A binder for this DUF4145 domain-containing protein from Amycolatopsis faces a mixed surface, where hydrophobic side chains on helices and loops lie among arginines, histidines and a glutamate. The chemical problem is to cover the nonpolar parts without crowding them or stranding a charge. The starting design is a 65-residue minibinder that presents its second and third helices to the site. All structures and outcomes here are computed, with no binding measurement behind them.

Target sequence: MNLPPSDGLLDHAKDVLNGSIPVPGGHSARLAAVLARQALEDIVRDLCGARGNRLEHPVKMKSRLIVLSTFYDGWTASTACVAWNGLSNACHHHAFQLTPTVGEVLHLINLVVELNTASKTRPN

Starting binder sequence: MSAEEIRAKLRKVLKKKAKKLNSKYKKAIKIIAALVENSDDEEQAEELLALLEEIIEDSKKESKK

This is the structural model for those sequences.
Amino acid sequence: MNLPPSDGLLDHAKDVLNGSIPVPGGHSARLAAVLARQALEDIVRDLCGARGNRLEHPVKMKSRLIVLSTFYDGWTASTACVAWNGLSNACHHHAFQLTPTVGEVLHLINLVVELNTASKTRPN
Amino acid sequence: MSAEEIRAKLRKVLKKKAKKLNSKYKKAIKIIAALVENSDDEEQAEELLALLEEIIEDSKKESKK
Repeated sequence: MNLPPSDGLLDHAKDVLNGSIPVPGGHSARLAAVLARQALEDIVRDLCGARGNRLEHPVKMKSRLIVLSTFYDGWTASTACVAWNGLSNACHHHAFQLTPTVGEVLHLINLVVELNTASKTRPN
Repeated sequence: MSAEEIRAKLRKVLKKKAKKLNSKYKKAIKIIAALVENSDDEEQAEELLALLEEIIEDSKKESKK
């Protein structure tokens, strides 16, 4: 099964959170976070590629975020970093952490949606 | 675990453990499986496979009741 583009991934994440895509055992927030994380990776990859700023083939998101901060405004780089850190935490399950809340994940999804919208239009 | 080993484990999980799934959760399982297949980071793929196994297990528990 092929993955949808960023818009479709974000739609799936919202559908998981609102129950349109049922998920058992309280895994909704974690699955939604994983979907939003994939969308963010795709968006950041596209932004880095759009400027022709590939000097090397970056394989890690951390490297892509550094490249992003070099060629884009502070809001774009900061928003991507905040979303990445929050979603990475939401995807992990530590023995001493609670599962992420729907509200926390929804906020992070909204950040990724705003970033996606800005990447397709001019900054306001 | 290598990408080949992860894909082999994914196929095993889907065939053996997902044999009698509640159709209610079929879409979520397909989405996670696609994320595993398209992951280019072994650590992320292992994380996603673990999540898939948890979801399949909980789906079976709900089917019993």

Mutations are always in the binder. Each variant is built on, and compared with, the working design, meaning the best one so far.

## Variant 1

In K27H+D40Y, the original K27 rests on target I21, while D40 sits in a loop with no lasting target contact. Is the variant predicted to be better, worse or tied?

Tied, so neither mutation is kept. H27 of the binder touches the same isoleucine and Y40 finds no partner, leaving the interface much as it was.

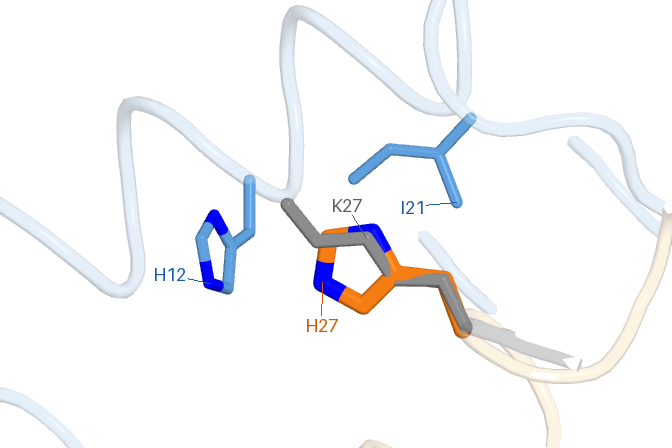
K27H beside target H12 and I21, with the old side chain gray, the new one orange and target residues blue. The close-ups each come from a single predicted structure, whose polar contacts are dashed; the text goes by what most predictions agree on, which may be fewer bonds.

## Variant 2

K17E+A28I+E47I changes noncontacting K17, an alanine that grazes target I21, P22, V23 and L31, and a glutamate bonded to target R37 and H92. Can it be regarded as beneficial?

No, it is predicted to be inconsequential. E17 stays clear, I28 packs against target I21, V23 and L31, and I47 meets target C91 and H92. Binder D41 and E43 now pair with R37, perhaps compensating for the lost glutamate.

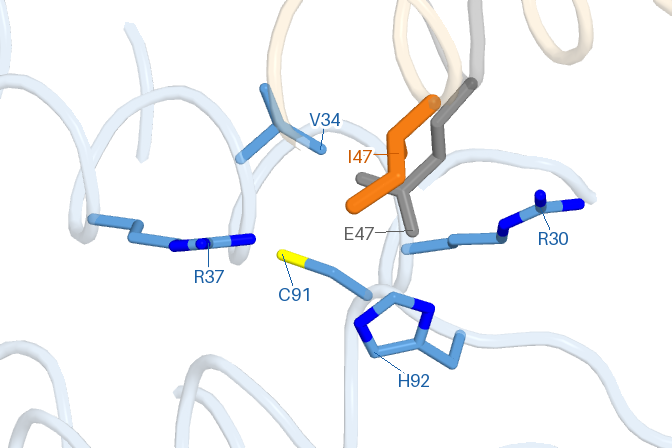
E47I with target R30, V34, R37, C91 and H92.

## Variant 3

K27F+I32L alters two helix 2 residues, which touch target I21 and L31 respectively. Would it likely compromise the binder's hold?

Unlikely; the hold is predicted to tighten, and this becomes the working design. F27 spans target M1, H12 and I21, while L32 keeps the L31 contact. The broad nonpolar ring is the likelier contributor, although the two mutations are not separated.

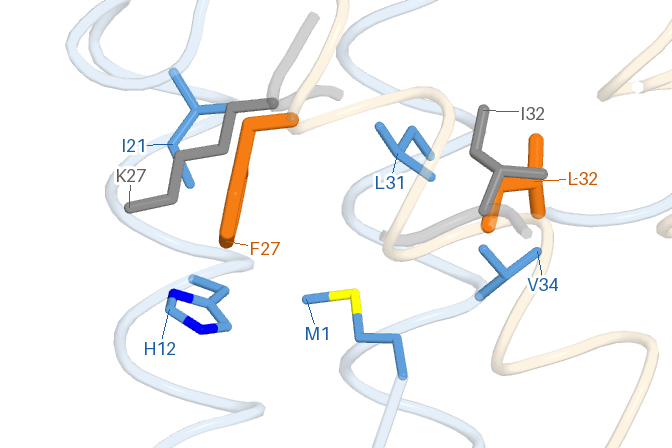
K27F+I32L with target M1, H12, I21, L31 and V34.

## Variant 4

Q44F+E54Q replaces a glutamine lying against target R37 and a glutamate that touches target H27 and forms a salt bridge with R30. Is an improvement predicted?

No, the two designs are roughly equal. F44 reaches target V34, R37 and C91, but Q54 only skims its former partners. Added packing may offset the lost charge pair, or neither may matter much.

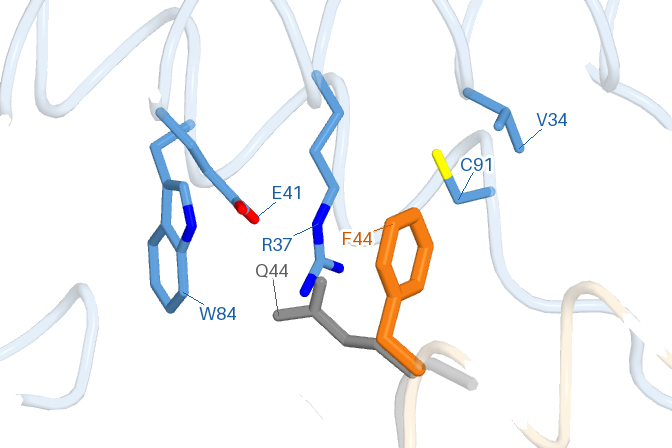
Q44F with target V34, R37, E41, W84 and C91.

## Variant 5

L35F+L51V changes binder L35, which lies against target L3, L35 and Q38, and binder L51, which contacts target R30. Does the variant lose affinity?

Yes, the predicted loss is large. F35 adds target L9 and V34 to its neighbors, and V51 still touches R30. The contacts alone do not explain the drop; the ring may crowd its site, or the shorter valine may fill its own poorly.

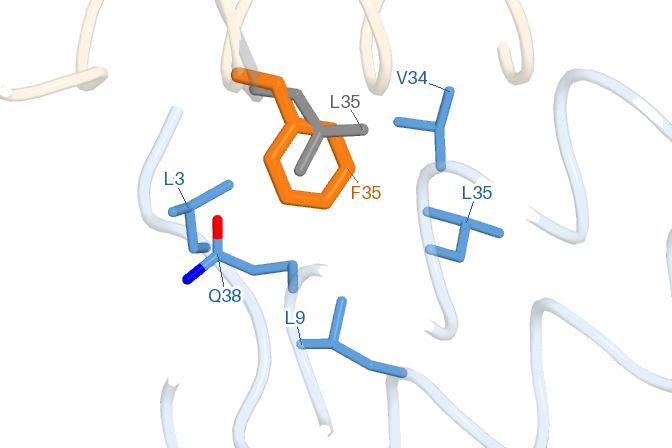
L35F with target L3, L9, V34, L35 and Q38.

## Variant 6

Q44E+E47D acts on helix 3, where Q44 touches target R37 and E47 bonds to R37 and H92. Is the interaction likely to be reinforced?

No, it is predicted to stay as it is. E44 sits near the like charge of target E41, and the shorter D47 keeps H92 but loses R37. Both changes look unfavorable, so these polar contacts probably contribute little.

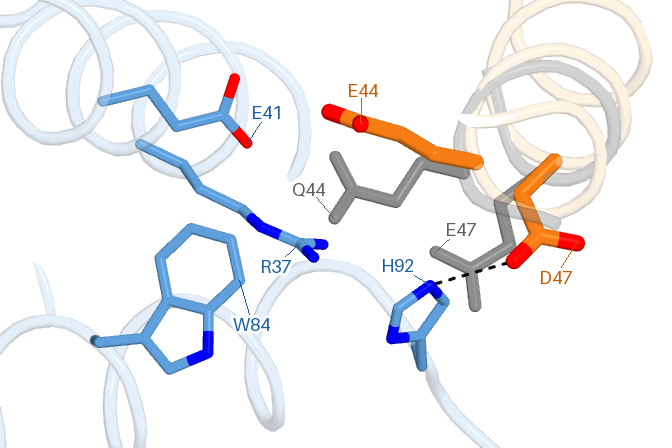
Q44E+E47D with target R37, E41, W84 and H92.

## Variant 7

In K24R+A28S, the original lysine leans on target P22, and the alanine lightly touches target I21 to V23 and L31. Is the prediction better, worse or a tie?

A tie. R24 keeps the proline contact, and S28 forms a hydrogen bond to that proline's backbone. The new bond may only repay the cost of taking a hydroxyl out of water.

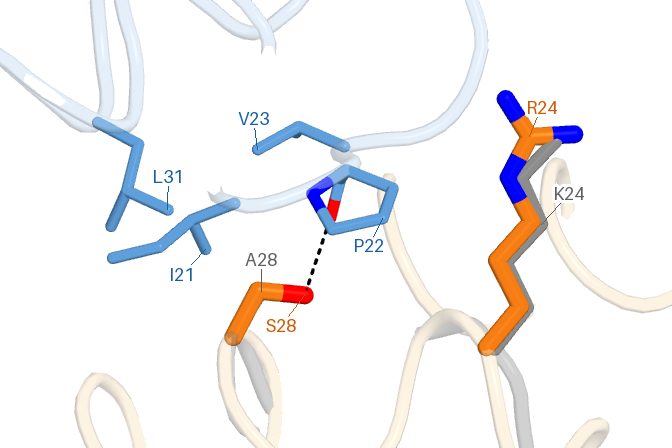
K24R+A28S with target I21, P22, V23 and L31.

## Variant 8

A28Y+I55W+S59Y replaces that same alanine, an isoleucine against target P24 and H27, and a serine grazing P24. Should it benefit engagement of the target?

No, it is predicted to be highly detrimental. Y28 meets target I21 and L31, W55 meets H27, R30 and L31, and Y59 meets P24. Meanwhile binder Y25 loses target P22 and V23, and binder F27 loses I21. The three large rings together probably displace existing packing.

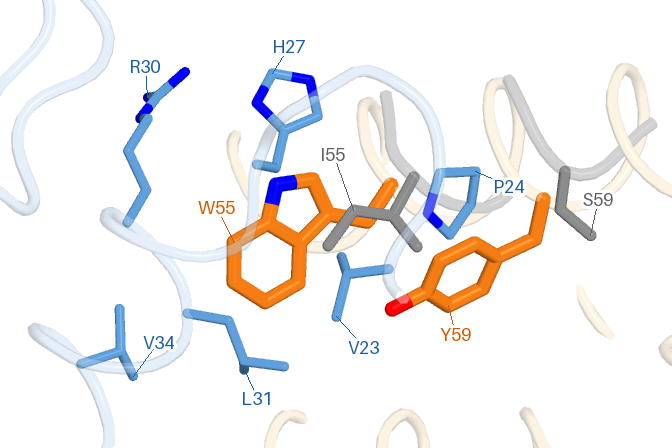
I55W+S59Y with target V23, P24, H27, R30, L31 and V34.

## Variant 9

K30M+A34L+E47Y changes a lysine brushing target M1, an alanine against target M1 and L3, and the glutamate bonded to target R37 and H92. Would the hold likely suffer?

Unlikely; the predicted hold stays the same. M30 makes no lasting contact, and binder L34 keeps the alanine's partners. Y47 hydrogen-bonds to target R30 and the C91 backbone while packing on V34, C91 and H93. Position 47 apparently accommodates quite different chemistries.

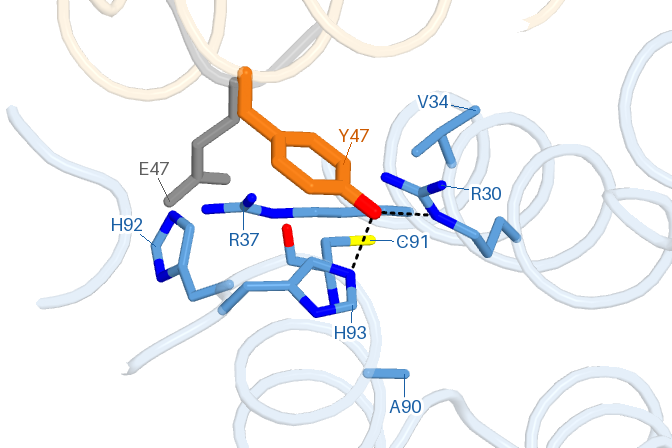
E47Y with target R30, V34, R37, C91, H92 and H93.

## Variant 10

E47Q+E54V neutralizes two glutamates, which form salt bridges with target R37 and R30 respectively. Is this predicted to improve on the working design?

No, it comes out about level. Q47 keeps a hydrogen bond to target H92, and V54 still touches target H27. Both bridges vanish without evident cost, perhaps because water competes well for these charged groups.

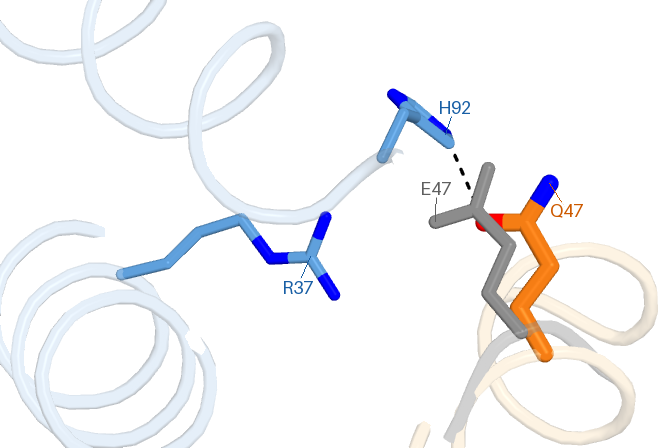
E47Q with target R37 and H92.

## Variant 11

A34L+D41Q alters the alanine against target M1 and L3, and a loop aspartate paired with target K60. Is affinity lost?

No, predicted affinity is preserved. L34 retains both partners, while Q41 touches K60 and hydrogen-bonds to the backbone of target V59 and M61. Binder Y25 loses target P22 and V23, so gains and losses may cancel.

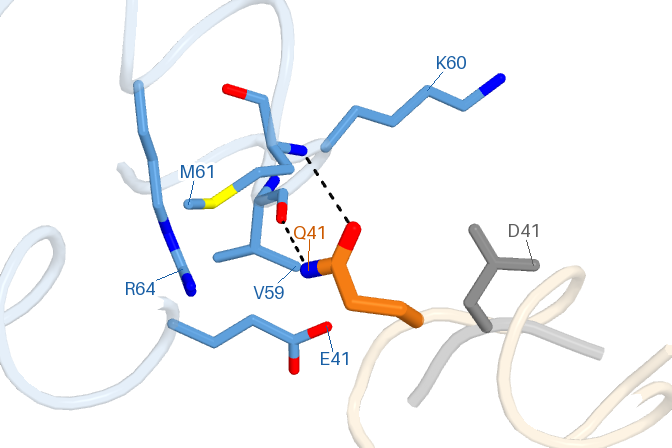
D41Q with target E41, V59, K60, M61 and R64.

## Variant 12

S23P+Y25H+Q44M changes a noncontacting serine, a tyrosine covering target P22, V23 and P24, and the glutamine against target R37. Is the interaction likely to be reinforced?

Yes, it is predicted to be, and all three mutations enter the working design. Binder P23 stays off the target, while H25 and M44 keep their predecessors' partners, so the contacts do not explain the gain. Proline could steady the start of helix 2, or methionine could suit arginine's hydrocarbon stem, but no mutation is isolated.

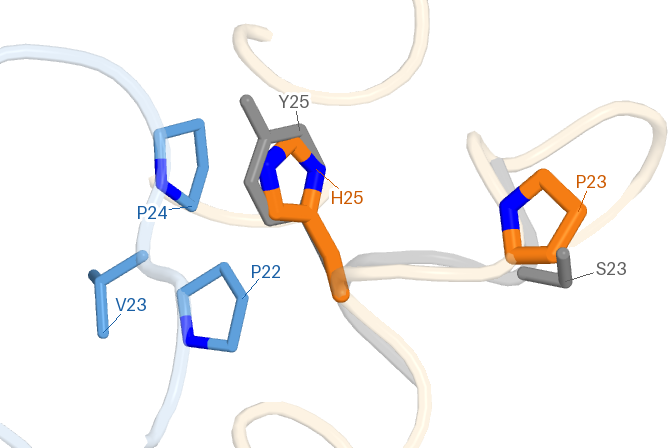
S23P+Y25H with target P22, V23 and P24.

## Variant 13

K24W+L51W replaces the lysine on target P22 and the leucine on target H27 and R30. Does the prediction come out better, worse or tied?

Much worse. W24 contacts target V23, P24, H27 and L31, and W51 contacts H27, R30, L31 and V34. However, the binder shifts position, and its H25 loses the whole target P22 to P24 stretch. The two indoles seem to fit only by disturbing the original arrangement.

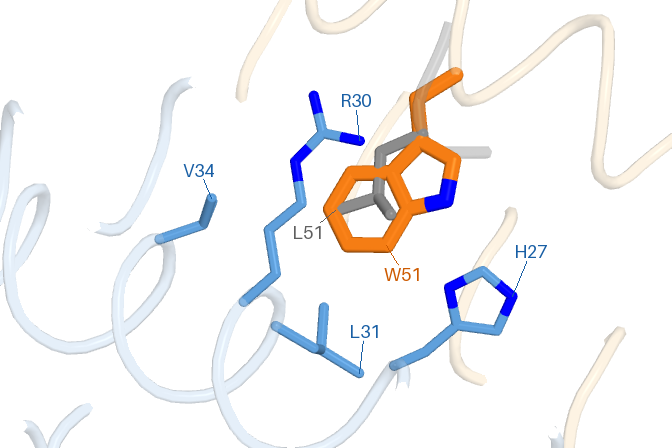
L51W with target H27, R30, L31 and V34.

## Variant 14

L35V+N38S shortens two binder residues: the leucine against target L3, L35 and Q38, and an asparagine against target L3. Can this be regarded as beneficial?

Yes, a benefit is predicted, and the working design takes both mutations. V35 packs on target L3 and V34, while S38 only skims L3 and Q38. Binder I31 gains target H12, M44 gains C91, and D41 pairs with R37. Smaller side chains may let the helices settle better, consistent with the poor result for the variant containing F35.

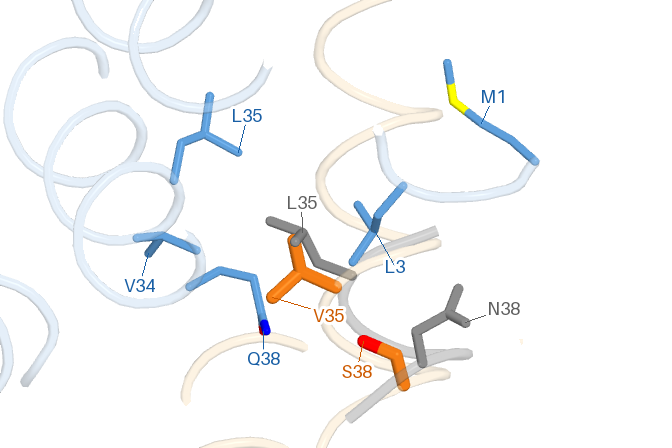
L35V+N38S with target M1, L3, V34, L35 and Q38.

## Variant 15

D40R+L51E+D58S changes an aspartate near target E41, the leucine on target H27 and R30, and an aspartate that touches target P24 and G25 and hydrogen-bonds to H27. Would it likely compromise the hold?

Yes, the predicted hold weakens. R40 trades one like-charged neighbor for another, target R45. E51 touches R30 without forming a salt bridge and loses H27, while S58 loses G25 but keeps its other contacts. A charge replacing nonpolar packing at 51 is one plausible cause among the three.

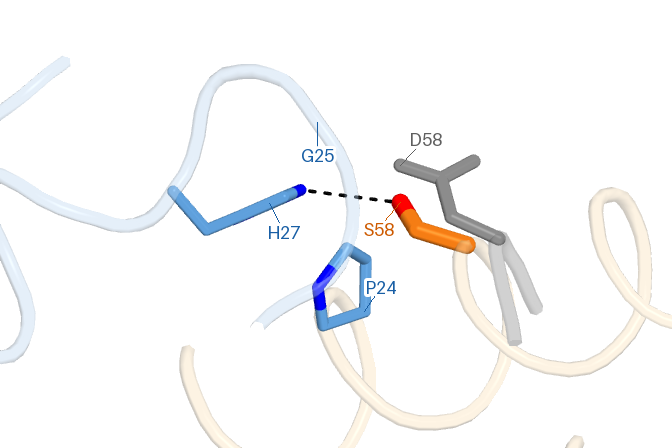
D58S with target P24, G25 and H27.

## Variant 16

F27A+A28L+L48Y replaces the ring across target M1, H12 and I21, the alanine beside it, and a leucine on target V34. Is the variant predicted to be an improvement?

No, it is a step backward. A27 has no lasting contact. L28 packs on target I21, V23 and L31, and Y48 keeps V34 and adds a hydrogen bond to target R37. These additions probably cannot replace the lost ring, and they may bring crowding of their own.

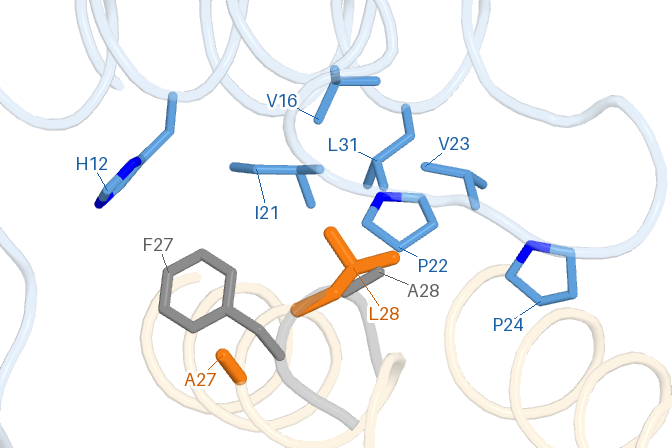
F27A+A28L with target H12, I21, P22, V23, P24 and L31.

## Variant 17

S2T+F27K+V35L alters noncontacting S2, the phenylalanine on target M1, H12 and I21, and the valine on target L3 and V34. Does it lose affinity?

Yes, predicted affinity falls. T2 stays clear, K27 reaches only I21, and binder L35 touches target V34, L35 and Q38 but not L3. Two mutations from earlier improvements are reversed together, so either or both may be responsible.

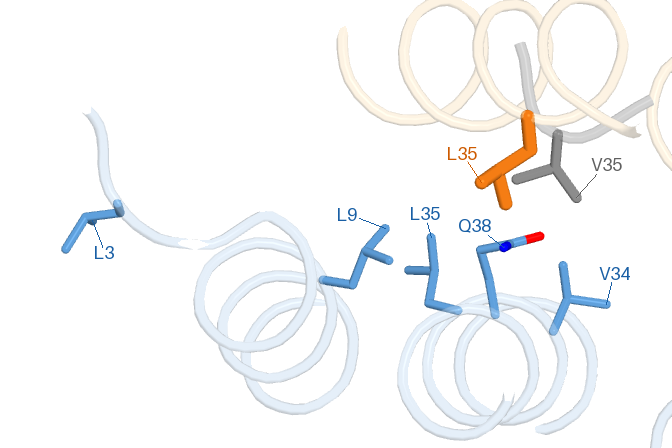
V35L with target L3, L9, V34, L35 and Q38.

## Variant 18

H25W+F27L+K30G changes the histidine over target P22 to P24, the same phenylalanine, and the lysine brushing target M1. Is the interaction likely to be reinforced?

No, the model has it undermined. W25 keeps the histidine's partners, G30 touches nothing, and L27 retains only target I21. Hydrophobicity alone seems insufficient at 27, although glycine may also destabilize the helix.

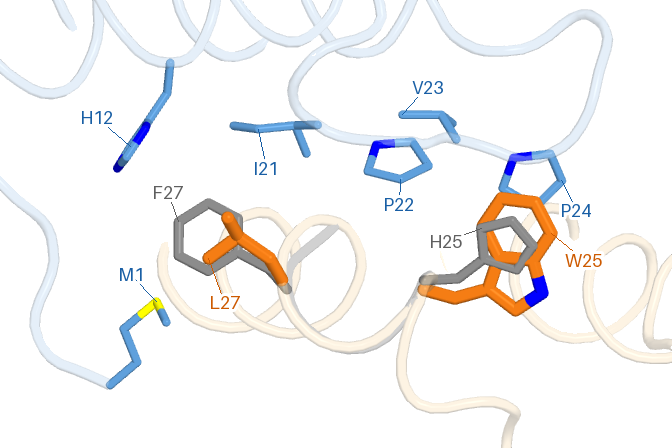
H25W+F27L with target M1, H12, I21, P22, V23 and P24.

## Variant 19

In A28Y+K30R+A34G, the original A28 grazes target I21 to V23 and L31, K30 brushes target M1, and A34 rests on M1 and L3. Is the predicted result better, worse or tied?

Far worse. Y28 packs on target I21, V23 and L31, while binder R30 and G34 make only glancing contacts. Binder H25 loses target P22 to P24. Both variants containing Y28 fare badly and loosen position 25, suggesting that this ring wedges the loop away, though glycine may add to the damage here.

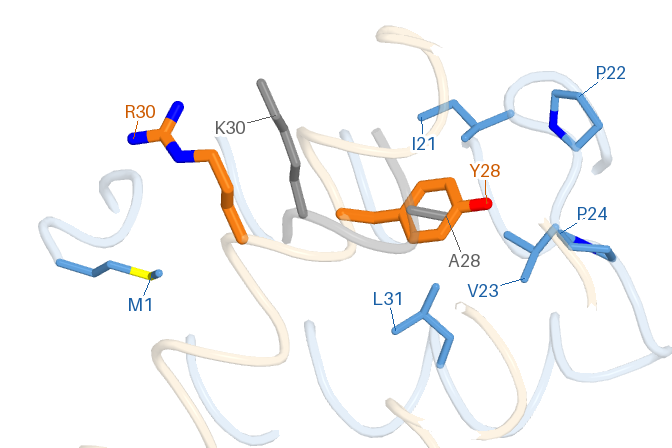
A28Y+K30R with target M1, I21, P22, V23, P24 and L31.

## What the target asks of a binder

The best design is variant 14, carrying S23P+Y25H+K27F+I32L+L35V+N38S+Q44M. It is predicted to bind far better than the start, and its modelled interface is confident.

Final binder sequence: MSAEEIRAKLRKVLKKKAKKLNPKHKFAIKILAAVVESSDDEEMAEELLALLEEIIEDSKKESKK

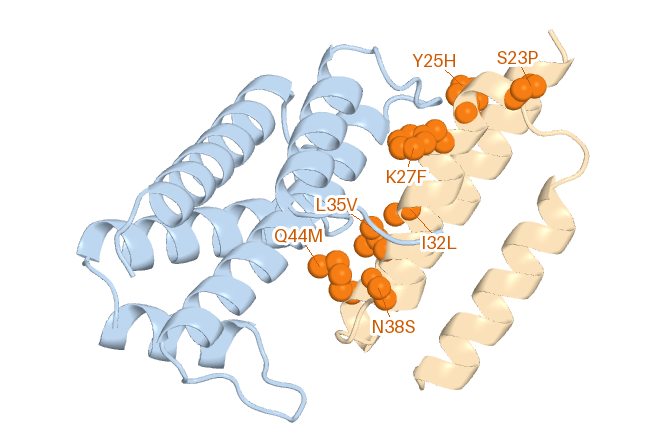
The final complex, with the target pale blue, the binder pale orange and side chains that differ from the start as orange spheres.

The predictions favor nonpolar packing of well-matched size. On binder helix 2, that means phenylalanine at 27 across target M1, H12 and I21, histidine at 25 over target P22 to P24, and aliphatic residues at 31 and 32 against target L35 and L31. Compact valine at 35, paired with serine at 38, suits the region around target L3 and V34.

On binder helix 3, the favored design has methionine at 44 against target R37, C91 and H92, and leucine at 48 on target V34. L51, I55 and D58 gather around target H27. Every variant that replaces L51 fares worse, though each has other mutations too. Binder positions 47 and 54 are permissive, and their salt bridges appear dispensable.

The predictions argue against tyrosine at 28, against losing the ring at 27, and against combinations that put large aromatics at 24, 35, 51 or 55. Because the mutations come in groups, these preferences remain inferences, but extra bulk repeatedly adds contacts without improving predicted binding.